A binder for this site has to cover exposed hydrophobic side chains while accommodating the charged and hydroxyl groups scattered among them. The target is a nucleotidyl transferase of the AbiEii/AbiGii toxin family from Bacillota, possibly a single domain of it, and the binder is an 84-residue minibinder. All structures here are computed, and every verdict on binding is a prediction drawn from a modeled interface, with nothing measured.

Target sequence: MKVQSIERTLADKIFAICDYYLQDNITRHSRHLYDIYKLLPLVPLDDTFKNLILEVRNIRATSPICPSANPNISISKLLRQIVEKQSYKTDYDTLTIGLLDEKIPYNTAITALLEIIKSNIFE

Starting binder: SEFNEILSIIKKKAEKVLSKGEADKIIEGMAKAFKELDGEVNPEAVNKLSSKEISDLIEQFKHYVNGKIDLDFFEDTLYYYGII

In silico complex, binder last:
């Protein structure tokens, strides 16, 4: 079994939080926001990562549980909706924060999504 | 066990879309992966899967063992099909 890279892990988690959002399946998945926050500083948002995002999207598009992999779906738009609606806040404050060694509050973790939106790397 | 029952059902359905050798190899890999899973399983849900759904499960399992998707994603696939 091959170990997934940190770059691929970051890309997968971005698609995953969009998919959970689209499917109204938020409960117990807000941990991914913390993971994205921790991973983002380790991944250069460059052309290599952009090409990896295309590969990840193509693989995820083979699955019935990945509506955000559809090329007609804007990841930036979904991330904006997640931020504006605070869709993960209650789950994060109730479940995720208690599991963290470093108690990163929701308002801090969510800034990683704002950085991704600003970069346009998923577009 | 219920895991062995699920694996037997998947094997029979996989043999309809794969050679026996390929099916045996996939089932051996799934048996090892299923030892890492926790929770209730539903063998009857597996009986209801179409050939297309079995092919999808096999494809996602291959992605998982090749590091293209993680364990969480594979578990979500199992949940989607009602297996867990």
């Amino acid at each position: 079994m091959k170990v997934q890279s940190i770059e691929r892990t970051l890309a997968d988690k971005i698609f995953a939080i969009c998919d959970y959002y689209l499917q109204d399946n938020i409960t117990r998945h807000s941990r991914h926001l913390y993971d994205i926050y921790k991973l983002l500083p380790l991944v250069p948002l460059d052309d290599t990562f952009k090409n990896l995002i295309l590969e990840v999207r193509n693989i995820r598009a083979t699955s019935p549980i990945c509506p955000s992999a559809n090329p007609n779906i804007s990841i930036s738009k979904l991330l904006r909706q997640i931020v504006e609606k605070q869709s993960y806040k209650t789950d994060y404050d109730t479940l995720t924060i208690g599991l963290l060694d470093e108690k990163i509050p929701y308002n801090t973790a969510i800034t990683a999504l704002l950085e991704i939106i600003k970069s346009n790397i998923f577009e | 066990s219920e895991f062995n029952e699920i694996l037997s059902i998947i094997k029979k359905k996989a043999e309809k879309v794969l050679s026996k050798g390929e099916a045996d190899k996939i089932i051996e890999g799934m048996a090892k992966a299923f030892k890492e899973l926790d929770g209730e399983v539903n063998p009857e849900a597996v009986n209801k899967l179409s050939s297309k759904e079995i092919s999808d499960l096999i494809e996602q399992f291959k992605h998982y063992v090749n590091g293209k998707i993680d364990l969480d994603f594979f578990e979500d696939t199992l949940y989607y099909y009602g297996i867990i």

The binder meets the target through helices 4 and 5 and the loop between them. Each step edits the working design, the best binder so far, and is compared with it. Edited residues are always the binder's, and target residues are marked as such.

Step 1 is K68->L + I69->V + D72->E + Y80->E. In the loop, K68 forms a salt bridge with target E55 and lies against target I59, near the like charge of target R8, while I69 grazes target Q4 and I59. On helix 5, D72 pairs with target R31, and Y80 covers target P64 and I65. Predicted binding is reduced, and the edits are dropped. The variant cannot be placed reliably. Losing a salt bridge and putting charge against a hydrophobic patch are both plausible costs.

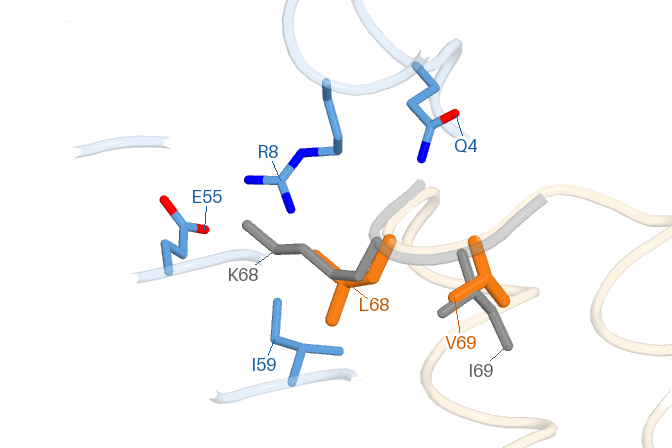
K68->L and I69->V near target Q4, R8, E55 and I59, overlaid on the earlier pose, with old side chains gray, new ones orange and target residues blue. In every panel, a dashed line is a polar contact in that particular model; the text goes by what most predictions agree on, which may be fewer bonds.

Step 2 is L18->I, at a loop position with no lasting contact to the target. The variant comes out ahead in the prediction and becomes the working design. I18 makes no lasting contact either, so the interface does not explain the gain.

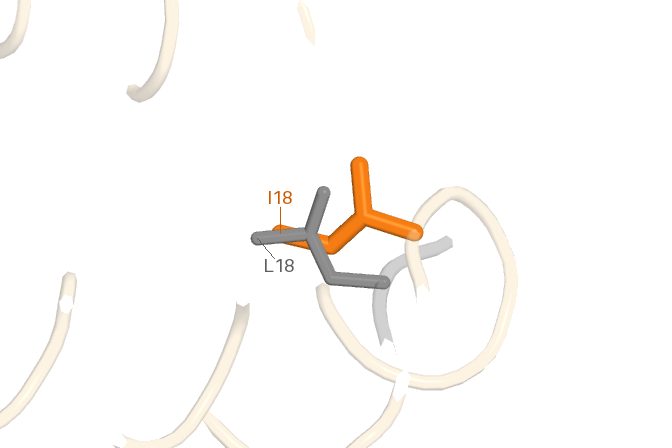
L18->I, with no target residue close enough to draw.

Step 3 is F73->Y + Y80->W, both on helix 5. F73 nestles among target R60, S63, I65 and C66, and Y80 rests on target P64 and I65. This is expected to be a much weaker binder and is set aside. No dependable pose emerges. Both edits add bulk, which may be hard to fit here.

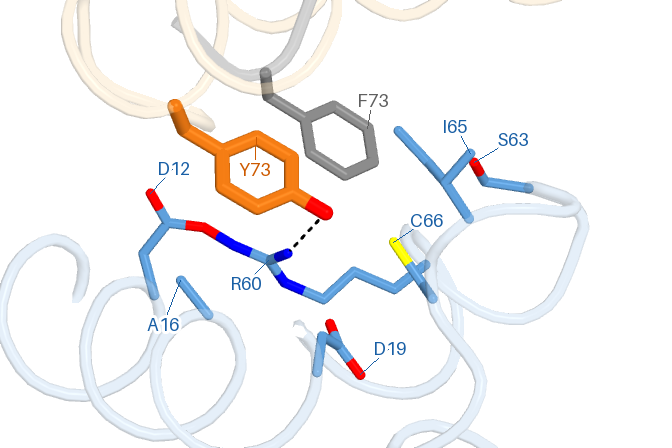
F73->Y with target D12, A16, D19, R60, S63, I65 and C66.

Step 4 is D56->E + E59->M + V65->Q + N66->G, all on helix 4. D56 skims target T62, S63 and P64, and E59 leans on target T62. V65 brushes target M1 and K2, and N66 brushes that same lysine. Predicted binding is essentially unchanged, so the working design stays. E56 finds no steady partner, M59 keeps the threonine contact, and G66 still grazes target K2. Q65 hydrogen-bonds to that lysine backbone to backbone, which needs no particular side chain.

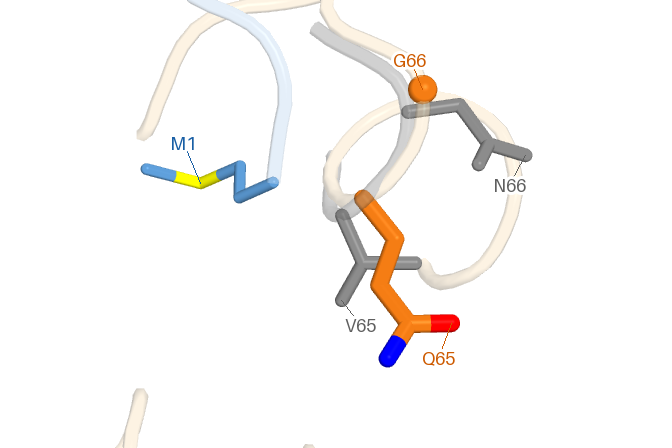
V65->Q and N66->G beside target M1.

Step 5 is D56->I + H63->D + Y64->K + F73->Y. D56 is at the fringe of the site, H63 lies on target I59, Y64 on target M1, and F73 among target R60, S63, I65 and C66. The set is predicted to destabilize the complex greatly and is discarded. Its placement is uncertain. Two rings on hydrophobic partners have become charges, a likely penalty, though Y73 is also a suspect.

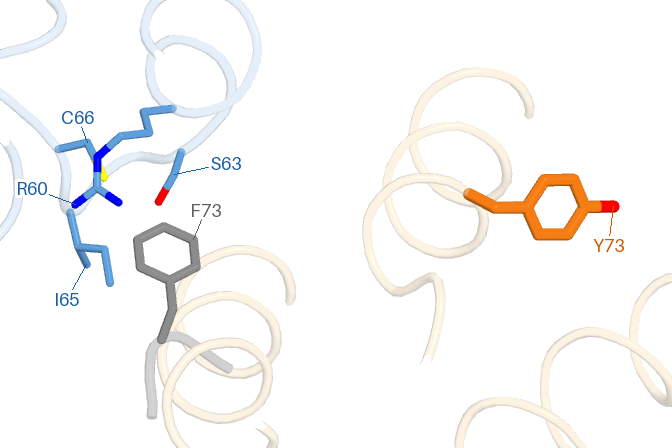
F73->Y overlaid on the earlier pose, with target R60, S63, I65 and C66.

Step 6 is H63->Y + D70->S + F73->H + T77->L. H63 contacts target I59, loop residue D70 grazes target Q4, F73 sits as before, and T77 only just reaches target I65. Predicted binding is improved, and all four edits are carried forward. Y63 stays on target I59, and S70 skims target Q4 and D12. H73 hydrogen-bonds to target S63 while still touching target I65, and L77 covers target P64 and I65. A smaller, polar ring beside the serine and a larger hydrophobe on the patch both make chemical sense, but neither is tested alone.

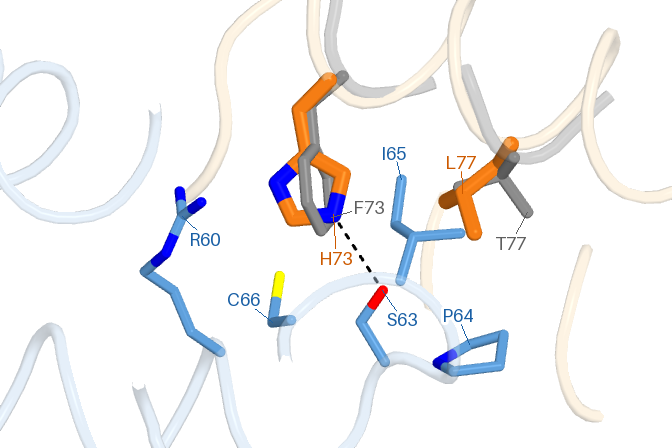
F73->H and T77->L with target R60, S63, P64, I65 and C66.

Step 7 is Y64->W + D76->E. Y64 touches target M1, and D76, on helix 5, lies against target Y20 and hydrogen-bonds to it. The pair comes out behind in the prediction and is not kept. Both new residues retain the old contacts, which leaves the loss unexplained.

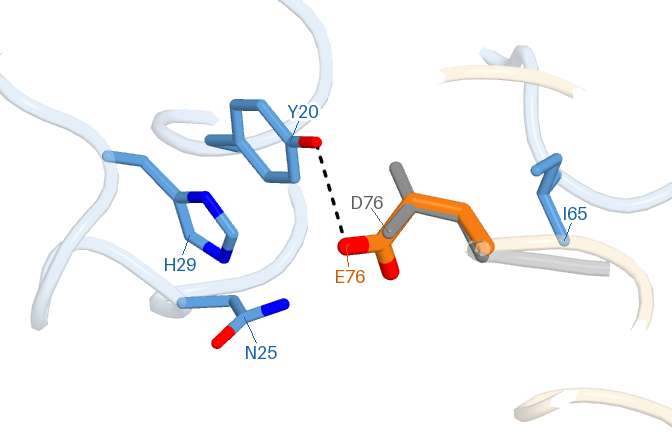
D76->E with target Y20, N25, H29 and I65.

Step 8 is D76->E + L77->P. D76 bonds to target Y20, and L77 covers target P64 and I65. The edits are expected to reduce affinity sharply and are dropped. The binder shifts. E76 trades its hydrogen bond for a salt bridge to target R60, close to the like charge of target D19, and P77 touches only target I65. S70 gains a bond to target D12, but H73 loses its contacts and Y80 leaves target P64. Proline, which lacks a backbone NH, probably distorts helix 5.

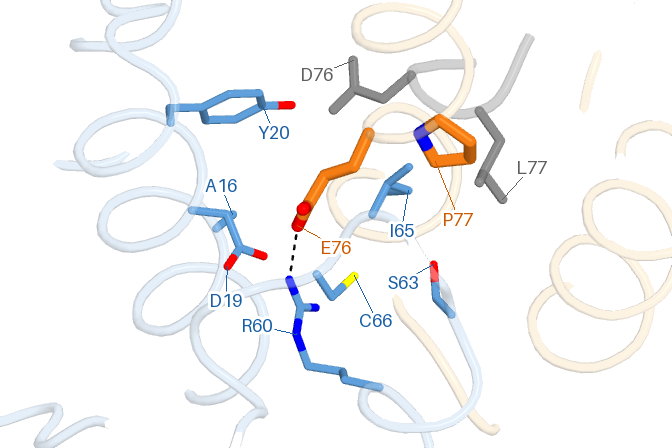
D76->E and L77->P with target A16, D19, Y20, R60, S63, I65 and C66.

Step 9 is L77->K alone, replacing the leucine on target P64 and I65. Predicted binding is greatly reduced, so leucine stays. The model finds no convincing arrangement for the complex. This edit isolates the position, and the likely cost is a charge placed on a nonpolar patch that cannot compensate for its lost water.

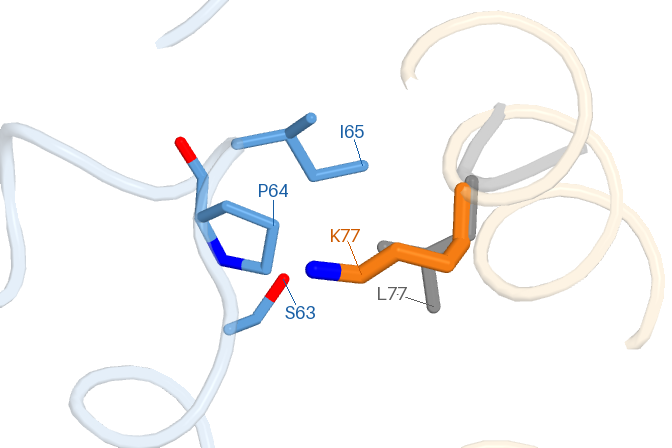
L77->K overlaid on the earlier pose, with target S63, P64 and I65.

Step 10 is Q60->K + Y63->F + G67->D + H73->F. Q60, on helix 4, hydrogen-bonds to target T62, Y63 lies on target I59, loop residue G67 skims target K2, Q4 and R8, and H73 bonds to target S63. The variant falls far behind in the prediction and is discarded. In a shifted pose, K60, F63 and F73 all touch target I65. D67 forms salt bridges to target R8 and R60, and D72 forms one to target K13. These apparently cannot repay the lost hydrogen bonds to target K2, T62 and S63.

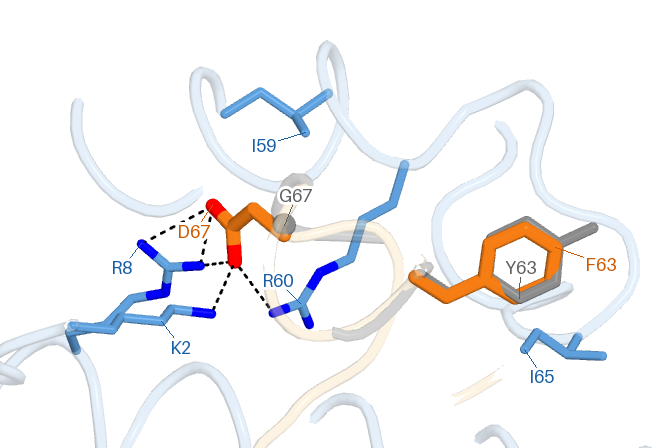
G67->D and Y63->F, with the old binder overlaid on the new pose, near target K2, R8, I59, R60 and I65.

Step 11 is G67->L + L77->Q. G67 passes close to target K2, Q4 and R8, and L77 sits on target P64 and I65. A much weaker binder is expected, and neither edit is kept. The pose is unresolved. Glutamine puts a polar group on the patch that rejected lysine, and leucine may crowd the loop.

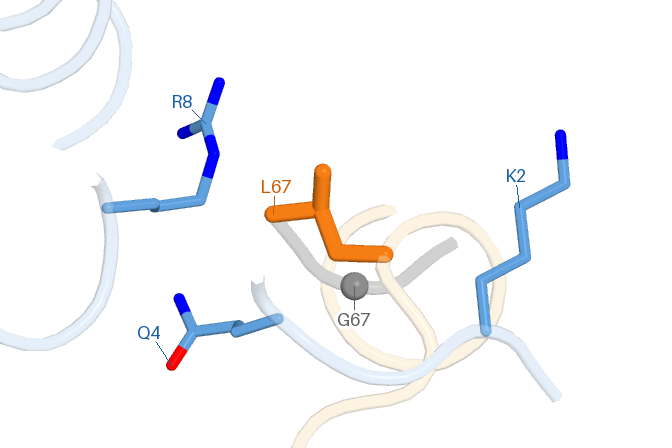
G67->L overlaid on the earlier pose, with target K2, Q4 and R8.

Step 12 is Q60->S + G67->N + Y80->W + Y81->M. Q60 bonds to target T62, G67 skims the target's N-terminal stretch, Y80 covers target P64 and I65, and Y81 brushes that proline. The edits are predicted to destabilize the complex severely and are dropped. No trustworthy pose results. Serine may be too short to reach the threonine, but any of the four could contribute.

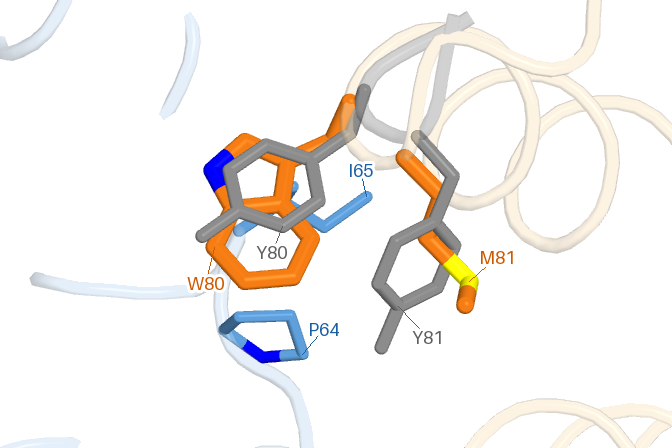
Y80->W and Y81->M overlaid on the earlier pose, with target P64 and I65.

Step 13 is D56->N + E59->L, on helix 4, where neither acid now holds a steady contact. The pair is expected to enhance affinity and joins the working design. N56 hydrogen-bonds to the backbone of target T62 and L59 rests against that residue, although L77 loses touch with target I65. An amide can donate a hydrogen bond where a carboxylate cannot, and leucine suits a threonine methyl group, so either edit may help.

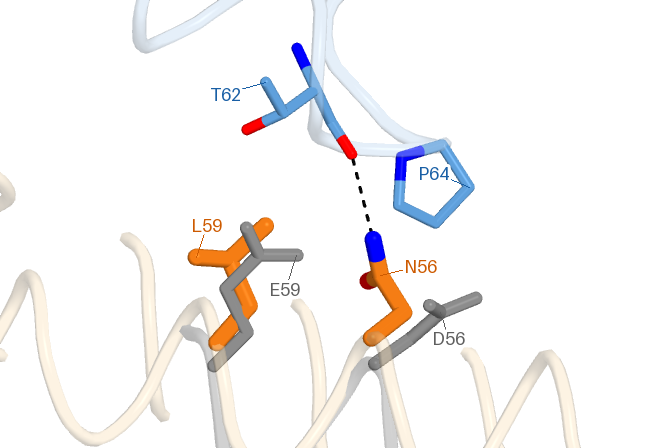
D56->N and E59->L with target T62 and P64.

Step 14 is Y64->L + V65->A. Y64 touches target M1, and the backbone of V65 bonds to that of target K2. The result is expected to be a stronger binder and becomes the working design. L64 keeps the methionine contact, while A65 adds one and preserves the backbone bond. Smaller nonpolar side chains may let the end of helix 4 settle closer to the target's N-terminus.

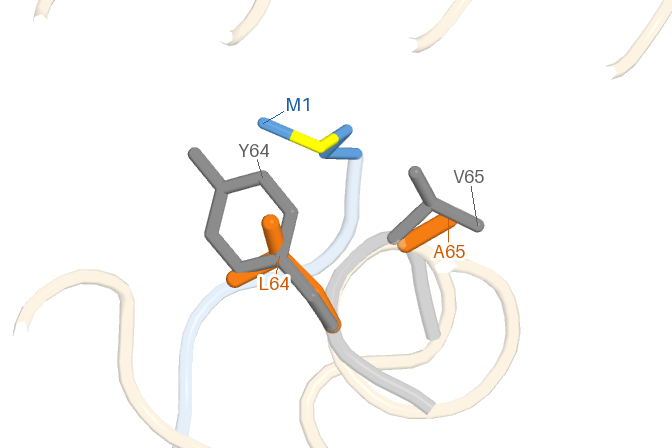
V65->A and Y64->L with target M1.

Step 15 is G67->E + D76->M. G67 skims target K2, Q4 and R8, and D76 bonds to target Y20. Predicted binding is reduced, and the edits are set aside. E67 lies against target K2, Y63 gains contact with target T62, and K68 gains a backbone hydrogen bond with target R8. However, A65 loses its backbone bond and M76 only grazes target Y20 and nearby residues. The two lost hydrogen bonds probably outweigh the gains.

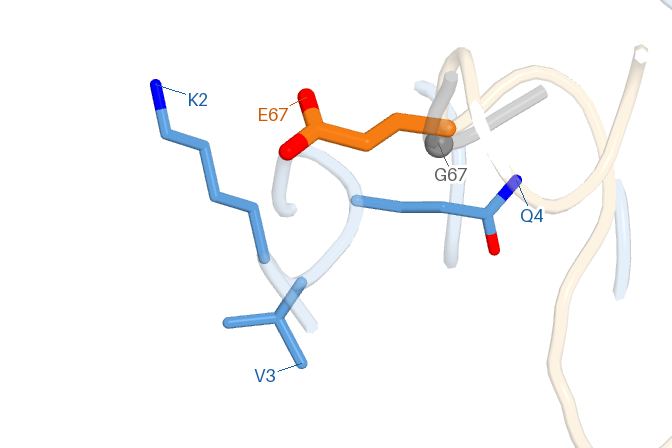
G67->E with target K2, V3 and Q4.

Step 16 is S19->G, in a loop with no lasting target contact. It comes out behind in the prediction, so serine stays. G19 has no steady partner either. The contacts offer no explanation, though glycine could loosen the binder's own fold.

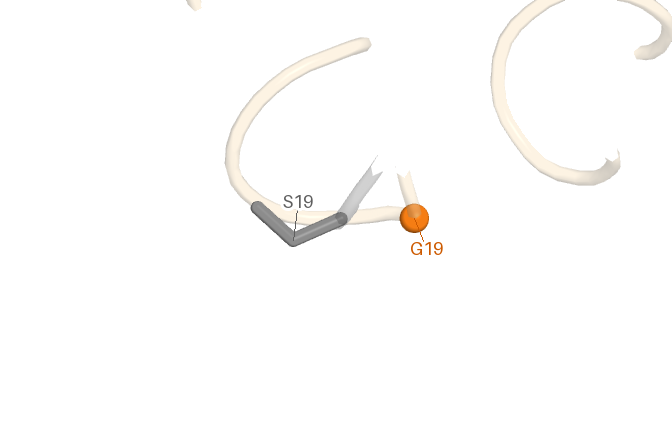
S19->G, with no target residue close enough to draw.

Step 17 is I69->H + Y80->V. I69 lightly touches target Q4 and I59, and Y80 covers target P64 and I65. The pair is expected to reduce affinity greatly and is dropped. The binder's position becomes uncertain. Valine may be too short to cover the patch, and histidine may fit the loop poorly.

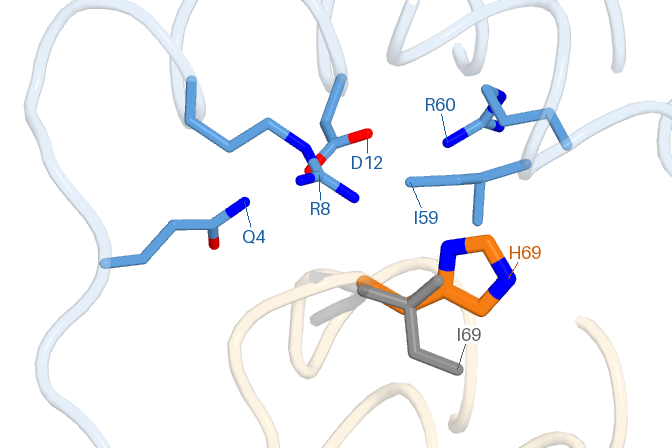
I69->H with target Q4, R8, D12, I59 and R60.

Step 18 is Y63->L + L77->I. Y63 lies on target I59, and L77 on target P64. This is expected to be a weaker binder, and the working design stands. L63 keeps its partner, I77 reaches both target P64 and I65, and Y81 gains contact with the proline. The contacts do not account for the loss. A smaller surface at 63 or a beta-branched residue in helix 5 might.

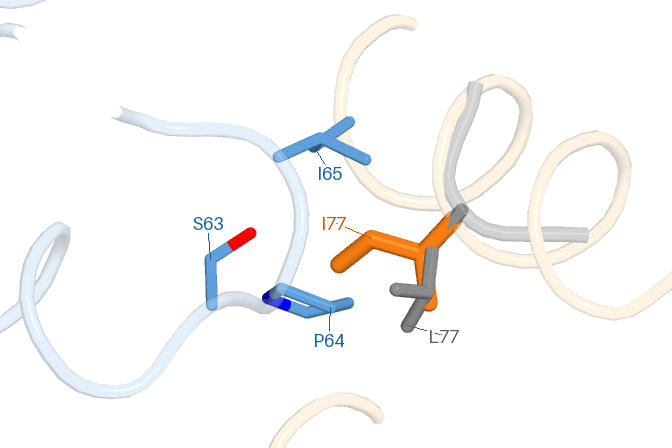
L77->I with target S63, P64 and I65.

The best design is the one from step 14, carrying L18->I + D56->N + E59->L + H63->Y + Y64->L + V65->A + D70->S + F73->H + T77->L. It comes out far ahead of the start in the prediction, with a confidently modeled interface.

Final binder: SEFNEILSIIKKKAEKVISKGEADKIIEGMAKAFKELDGEVNPEAVNKLSSKEISNLILQFKYLANGKISLDHFEDLLYYYGII

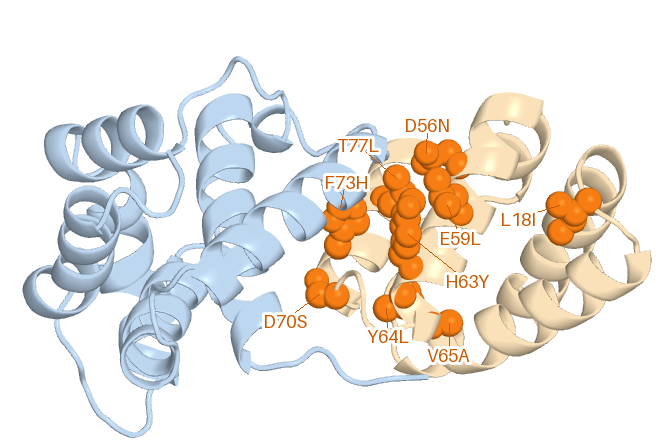
The final complex, with the target pale blue, the binder pale orange and the side chains that differ from the start as orange spheres.

For this target, the predictions favor nonpolar cover at three spots: binder L77 and Y80 on the target P64 and I65 patch, Y63 on target I59, and F61, L64 and A65 around target M1. Beside these they favor neutral hydrogen-bonding side chains, with N56 and Q60 reaching target T62, L59 resting against it, and H73 bonding to target S63. The best design also retains the bond from D76 to target Y20, the salt bridge from K68 to target E55, and the backbone bond from position 65 to target K2.

The clearest thing to avoid is charge at binder position 77, and variants with glutamine or proline there also fall far behind in the prediction. Every variant that replaces G67, I69, D76 or Y80, or puts tyrosine at 73, is predicted to be weaker, although those edits always come with others. New salt bridges that accompany a shifted pose do not improve predicted binding, so the predictions favor keeping the existing hydrogen bonds and fitting the hydrophobic side chains closely around them.